Scientist: The target is a cytochrome c domain-containing protein from Actinomycetota: MRPHPLFAIAALLLAGACAGSPPPVPGADSGTADPVLVEGRGVWARSCSSCHAPDGSGGRGPSLRAMVERFPDSIDQMALVTEGRRGMPAFGGRYSDAEILAVVRYTREVLGTAPHPAGS

The starting nanobody, numbered sequentially and not by an antibody scheme, is: QLQLVESGGGLVQAGGSMRLSCAASGFSDKTLMGWHRQAPGKQRELVAKIFGSITRYDDSVKGRFTISRDNTKNTVYLQMNSLKVEDTAVYYCAAIPGVIDPPTYYWGQGTQVTVSS

This is the structural model for those sequences.
Amino acid sequence: MRPHPLFAIAALLLAGACAGSPPPVPGADSGTADPVLVEGRGVWARSCSSCHAPDGSGGRGPSLRAMVERFPDSIDQMALVTEGRRGMPAFGGRYSDAEILAVVRYTREVLGTAPHPAGS
Amino acid sequence: QLQLVESGGGLVQAGGSMRLSCAASGFSDKTLMGWHRQAPGKQRELVAKIFGSITRYDDSVKGRFTISRDNTKNTVYLQMNSLKVEDTAVYYCAAIPGVIDPPTYYWGQGTQVTVSS
């Protein structure tokens, strides 16, 4: 008797390994990642992804994948995260302005679909 | 309670300078603050805004105007240099505690700036 098909197990392992993790920052595997975006991903994972889904597609909170279109000026998105609104807590007491900028940049530059050229 | 009071407006010749002040009581130092202006027959438009140490400017004033904030005095300033006749407007201080839909704006009474040629 030969071993049964391993492809179903491999497919399940790949799906399980990738599900629920926030998208990586570009250049993370080559050591060239923007350190602000790396910090932003950390804040995202700790405080945001449980409501907005790890990829920002939405869940208990709305999708955040179009933040550049919704807030063309990132300062307006920072003000929202800092002060909160009904259904979303205020993060200004938990995070510094630099940390809030970092997560805002992460939502716009990584979770968005390349809304503007980063570093070009 | 929550109060915005502008000062520093008046008449100035083109090429001149002027500083506007906005005393903001009851707002936190994390509140988004700004200056808007309304010229005769025009819509009120954003001039500059400040959040923490981060500033933004309308393109028509970039390089000429500077917004700043003194949290110890709870005061927002607009330094206006190289003034043009087109800068003639009523200038309003604004506070937007949280960017929500619809936003809640708190406005001062406005101060007239008139730039003569």

Colleague: Every structure and binding outcome here is a computed prediction, not a measurement.

Scientist: Would K49N, in the binder's CDR2, be a step backward?

Colleague: The starting design has no reliable placement on the target, so I can't say what the lysine touches. But yes, predicted binding worsens. Asparagine is shorter and uncharged, but this design has no trustworthy pose either, so contacts can't explain the loss. K49 stays.

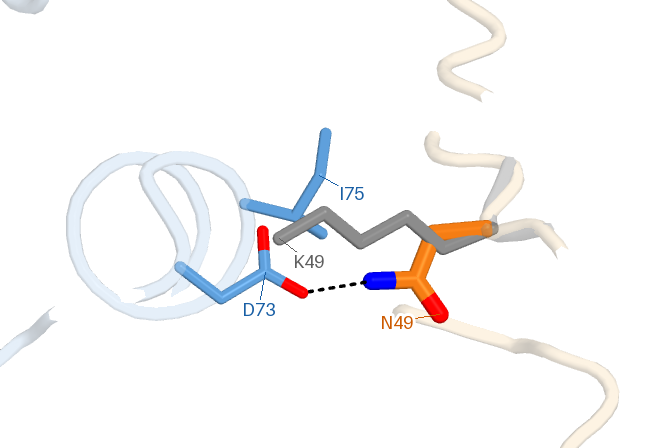
K49N near target D73 and I75, with the old binder laid onto the new pose, the old side chain gray, the new one orange and target residues blue. In every panel, a dashed line is a polar contact in that particular model; some don't hold up in repeat predictions, and the text doesn't count them.

Scientist: What is the expected binding outcome of I100S, in CDR3?

Colleague: The isoleucine's partners are likewise unknown, and binding is probably unchanged. Trading a hydrophobic side chain for a small polar one leaves the pose uncertain, and the starting sequence remains the working design.

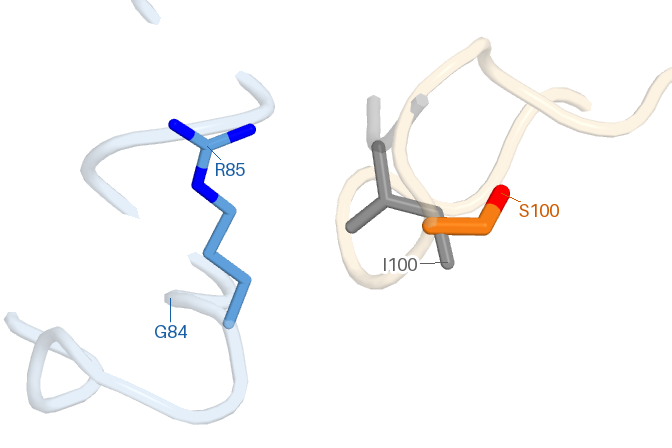
I100S, shown with target G84 and R85.

Scientist: Does K49Y do anything to binding at all?

Colleague: Again the lysine has no dependable contacts to compare. Yes, it weakens predicted binding. An aromatic ring fails to replace it, as the small amide does. Both remove a positive charge, which may matter, but without a settled pose that is a guess. We keep lysine.

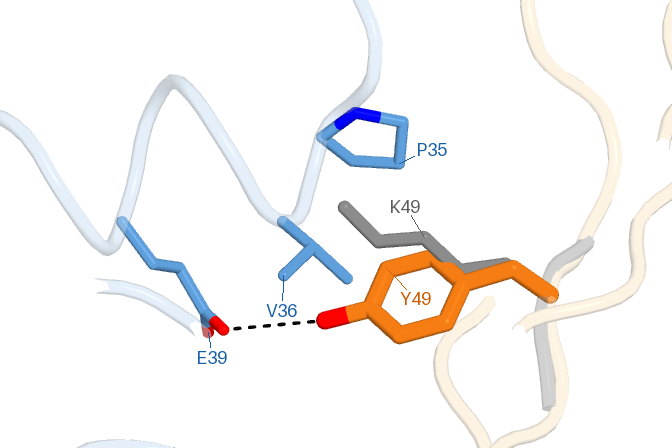
K49Y with target P35, V36 and E39, the old binder laid onto the new pose.

Scientist: Would F51Y, in CDR2, be a step backward for this binder?

Colleague: The phenylalanine can't yet be placed against the target. No, the prediction is more like standing still. Adding a hydroxyl to the ring leaves the docking unresolved, and the substitution isn't kept.

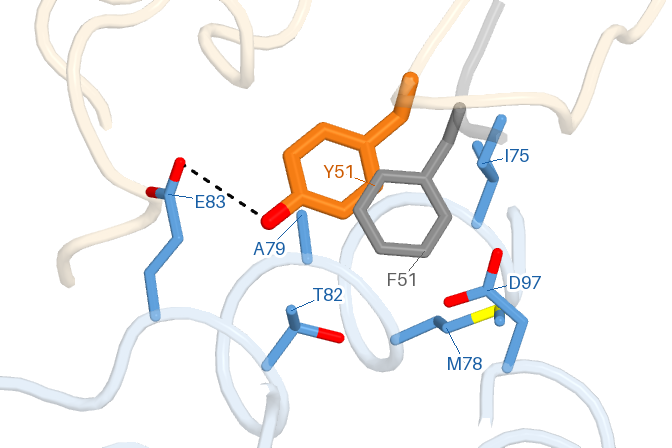
F51Y among target I75, M78, A79, T82, E83 and D97.

Scientist: What should I expect from V99I, in CDR3?

Colleague: The valine's contacts are uncertain. Expect binding to stay about the same. Isoleucine is another branched hydrophobic residue, just a carbon larger, and the binder still finds no convincing position. V99 stays.

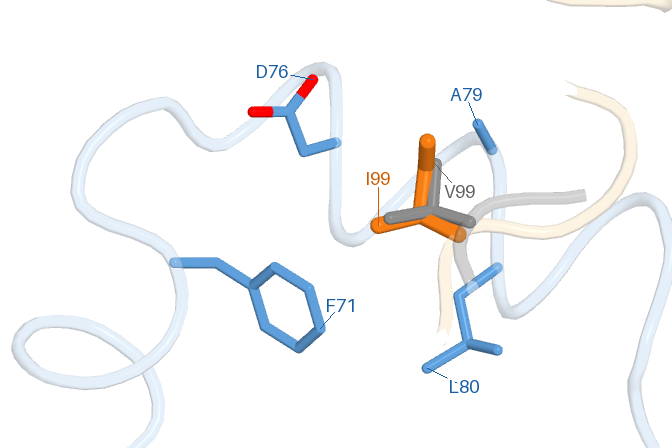
V99I, shown with target F71, D76, A79 and L80.

Scientist: Does I54S, in CDR2, affect binding at all?

Colleague: I can't assign this isoleucine any partners either. Yes, the substitution is predicted to weaken binding. Losing hydrophobic bulk is a plausible cause, though there is no reliable pose to check that against. The working design keeps I54.

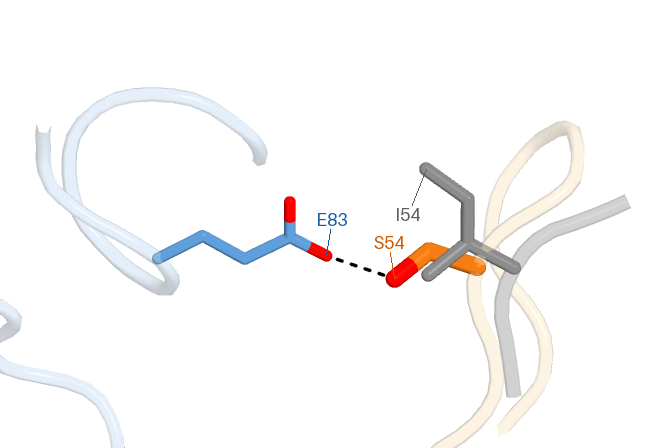
I54S with target E83, the old binder laid onto the new pose.

Scientist: Would R56T, also in CDR2, set the binder back?

Colleague: What the arginine touches is unresolved. No, modelled binding holds about level. Threonine gives up both length and charge, but with neither design firmly placed, that says little about what arginine could do in a formed interface. R56 stays.

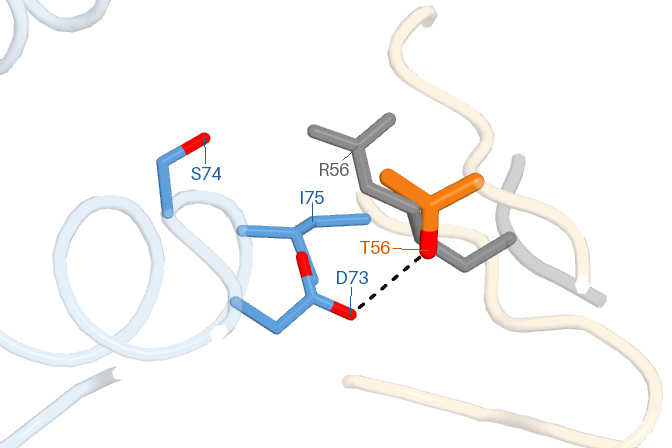
R56T beside target D73, S74 and I75.

Scientist: What is the expected outcome of P97R, in CDR3?

Colleague: The proline has no contacts I can trust. Binding probably improves. The binder now takes a credible pose, with R97 just grazing target E83. A positive side chain suits that acidic neighbor, and removing proline also frees the loop's backbone. Either could contribute, since so light a contact hardly explains the gain alone. P97R enters the working design.

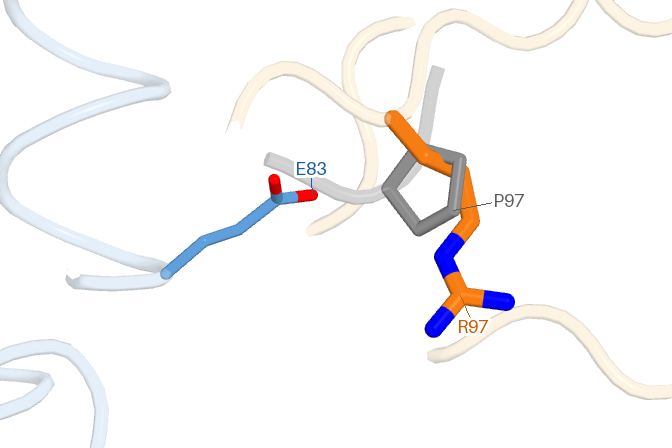
P97R, shown with target E83.

Scientist: Does L32N, in CDR1, do anything to binding?

Colleague: The leucine rests against I75 and A79 on a target helix. Yes, replacing it weakens predicted binding, and the pose becomes unreliable again. Asparagine is similar in size but polar, so the likely lesson is that this patch needs a nonpolar partner. L32 stays.

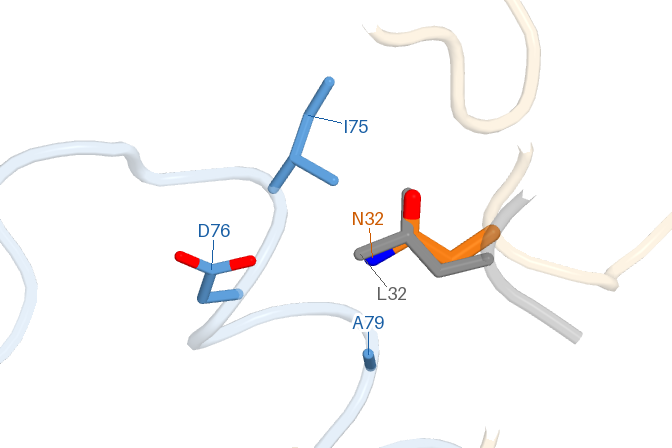
L32N with target I75, D76 and A79.

Scientist: Would R97I be a step backward?

Colleague: The arginine only brushes target E83. Yes, computed binding worsens, and the binder no longer has a clear placement. Isoleucine and proline both fall short here, which suggests that merely removing proline is insufficient and that arginine's charge or reach matters. We keep R97.

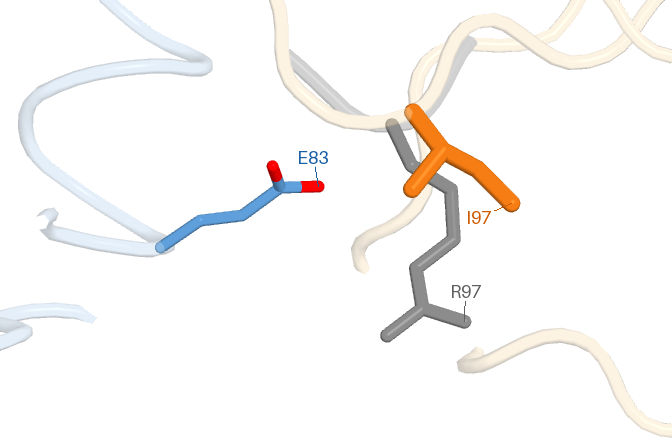
R97I, shown with target E83.

Scientist: What binding outcome is expected for I54V?

Colleague: The isoleucine sits against target I75, M78 and L101. Binding is probably unchanged. Valine still meets I75 and M78 but no longer reaches L101, so that contact looks dispensable. Given the loss with serine, hydrophobic character seems to count for more than exact length. The working design retains I54.

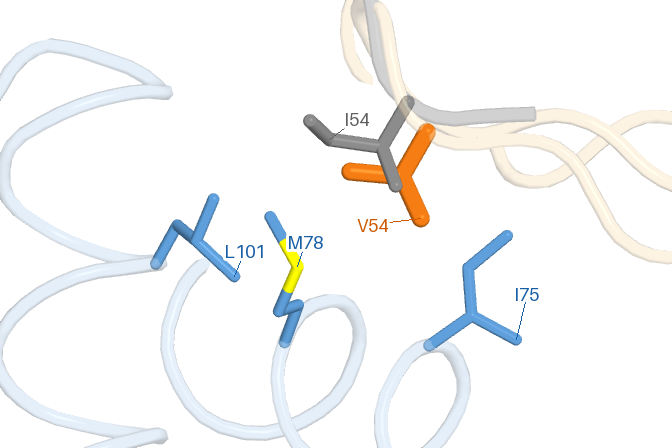
I54V among target I75, M78 and L101.

Scientist: Does F51L do anything to binding at all?

Colleague: The phenylalanine now lies across target I75, M78, A79 and T82. Yes, the substitution strengthens predicted binding by a large margin. Leucine holds on to I75, M78 and A79 and lets go of T82. Elsewhere, the backbone of binder S53 gains a hydrogen bond to target D97, while binder K30 exchanges its salt bridge with D97 for a hydrogen bond to the backbone of target G92.

My inference is that a smaller, more flexible side chain fits this helix face better than the ring of phenylalanine or tyrosine, allowing the neighboring loops to settle differently. F51L joins P97R in the working design.

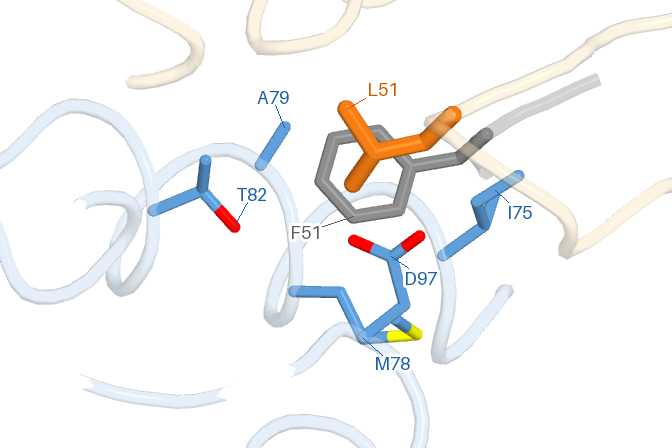
F51L with target I75, M78, A79, T82 and D97.

Scientist: Would G98Y, in CDR3, be a step backward for this binder?

Colleague: The glycine makes a backbone hydrogen bond to target E83. No, it is a predicted step forward. That bond goes, but tyrosine lies against target F71, D76, A79 and L80 and hydrogen-bonds to D76. Binder T31 gains a hydrogen bond to target E83, binder V99 also meets E83, and binder L32 reaches target D76, while binder I100 loses touch with target R85.

The ring probably covers a largely hydrophobic surface that glycine leaves open, with a polar bond at its edge. The working design becomes F51L+P97R+G98Y.

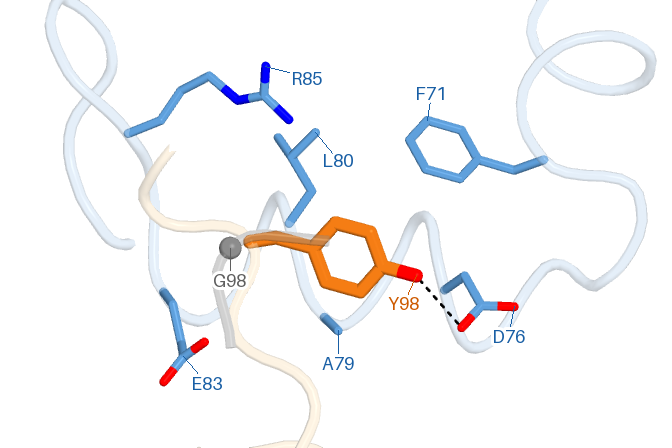
G98Y with target F71, D76, A79, L80, E83 and R85.

Scientist: What is the expected binding outcome of K49H?

Colleague: In this design the lysine forms salt bridges with target D73 and D76 and leans on I75. Binding is probably unchanged. Histidine only skims I75 and D76, but binder R56 picks up a salt bridge to D76 while losing its hydrogen bond to target S74. Binder L32 and V99 also lose their respective contacts with target D76 and E83.

R56 may be compensating for the missing charge. The losses with asparagine and tyrosine come from the poorly placed starting design, so they aren't directly comparable. K49 stays.

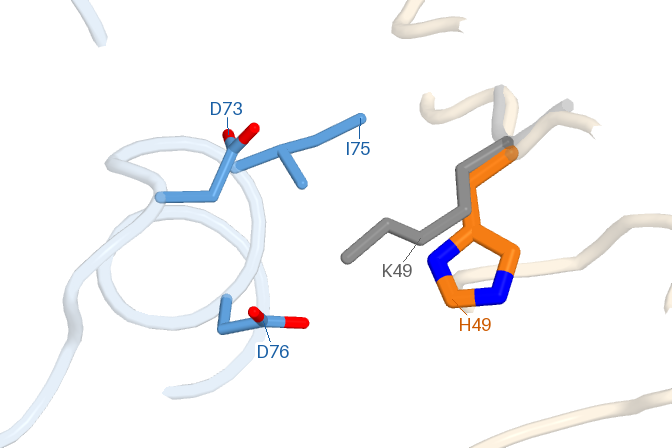
K49H beside target D73, I75 and D76.

Scientist: Does I54V do anything in the present working design?

Colleague: Here the isoleucine contacts target I75 and M78. Not really, it's predicted to be neutral. Valine keeps both and this time also reaches target L101. That contact can come or go with little effect, which again points to I75 and M78 as the partners that matter. We keep I54.

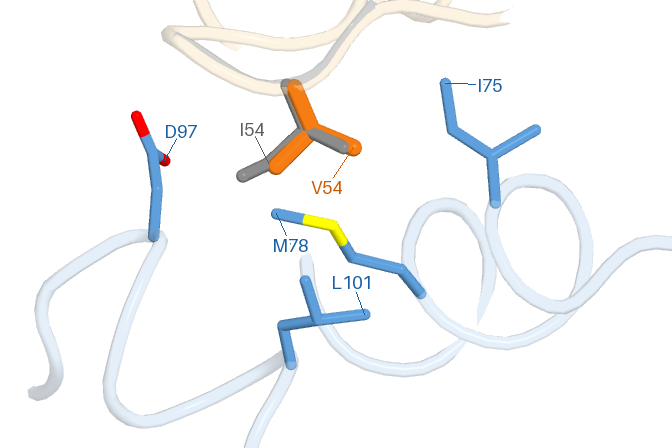
I54V with target I75, M78, D97 and L101.

Scientist: Would I50M, in CDR2, be a step backward?

Colleague: The isoleucine makes only glancing contact with target I75. No, predicted binding more or less stands still. Methionine touches I75 just as lightly, and binder L32 slips away from target D76. Position 50 seems too marginal to the interface for this exchange to register, and I50 stays.

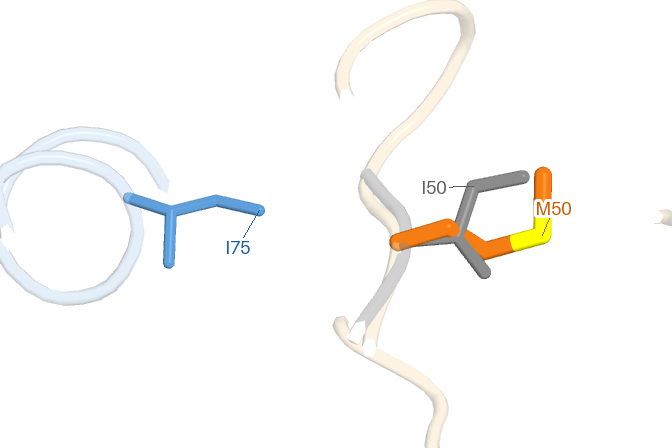
I50M, shown with target I75.

Scientist: What is expected of T31Y, in CDR1?

Colleague: The threonine hydrogen-bonds to target E83. Binding is probably diminished. Tyrosine presses against E83 without making that bond. Binder R97 also gains packing against E83, and the backbone of binder Y98 gains a hydrogen bond to it, but these apparently don't make up the difference. A small hydroxyl-bearing side chain likely suits the carboxylate better than a bulky ring. T31 stays.

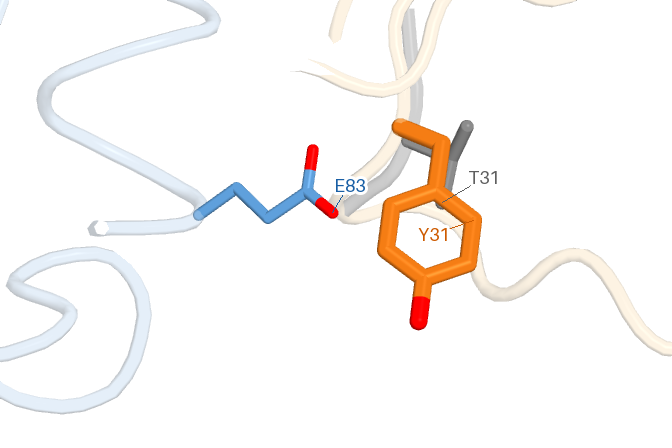
T31Y, shown with target E83.

Scientist: Does Y98L do anything to binding at all?

Colleague: The tyrosine covers target F71, D76, A79 and L80, with a hydrogen bond to D76. Yes, the substitution weakens modelled binding. Leucine retains A79 and L80, and its backbone hydrogen-bonds to target E83 and R85, but F71 and D76 are lost. Hydrophobicity alone seems insufficient, although this design can't separate the value of the ring from that of its hydroxyl. Y98 stays.

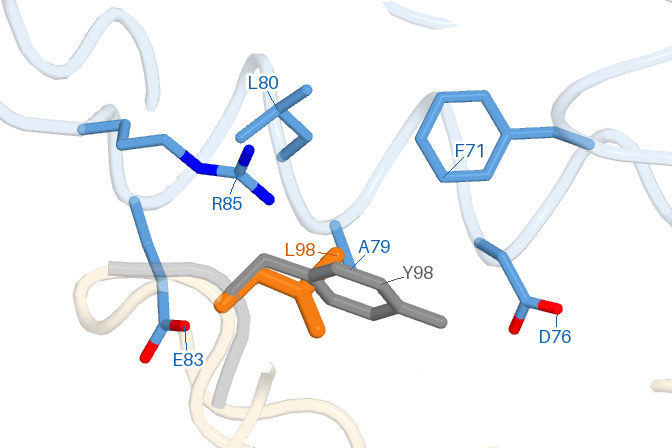
Y98L with target F71, D76, A79, L80, E83 and R85.

Scientist: Which design ranks best overall?

Colleague: F51L+P97R+G98Y, which has a confidently modelled interface and far better predicted binding than the start. Its sequence is: QLQLVESGGGLVQAGGSMRLSCAASGFSDKTLMGWHRQAPGKQRELVAKILGSITRYDDSVKGRFTISRDNTKNTVYLQMNSLKVEDTAVYYCAAIRYVIDPPTYYWGQGTQVTVSS

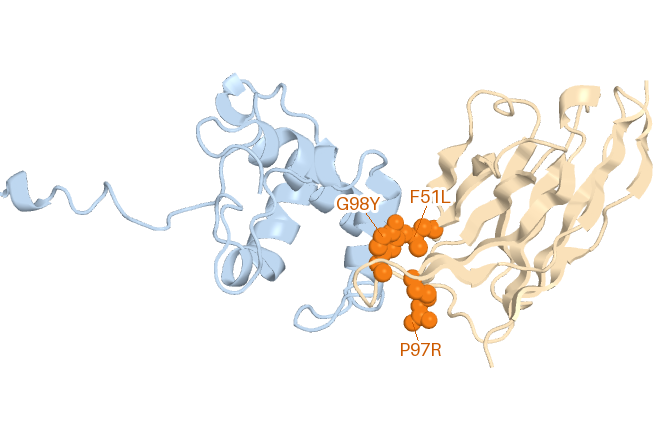
The whole final complex, with the target pale blue, the binder pale orange and the side chains of F51L+P97R+G98Y as orange spheres.

Scientist: So what does this target want from a binder?

Colleague: The predictions favor a hydrophobic center laid over the target helix that carries I75, M78, A79 and L80. Binder L32, L51 and I54 supply aliphatic side chains there, with leucine much preferred to phenylalanine at 51 and valine an acceptable alternative at 54. At binder position 98 they favor tyrosine, which extends the covered surface to target F71 and hydrogen-bonds to target D76.

Around that center, they favor polar and charged partners. Binder K49 and R56 face the acidic patch of target D73 and D76, though histidine is tolerated at 49. Target E83 takes a hydrogen bond from binder T31 and, in the final model, a salt bridge from binder R97. Binder K30, S53 and D101 meet target G92, D97 and R85 respectively, but no substitution tests their importance.

The predictions argue against asparagine at binder position 32 or serine at 54, a bulky ring at 31, proline or isoleucine at 97, and glycine or leucine at 98. Asparagine and tyrosine at 49 are also disfavored, at least in the starting design. Size is best judged site by site, since modelled binding improves on removing a ring at 51 and on adding one at 98.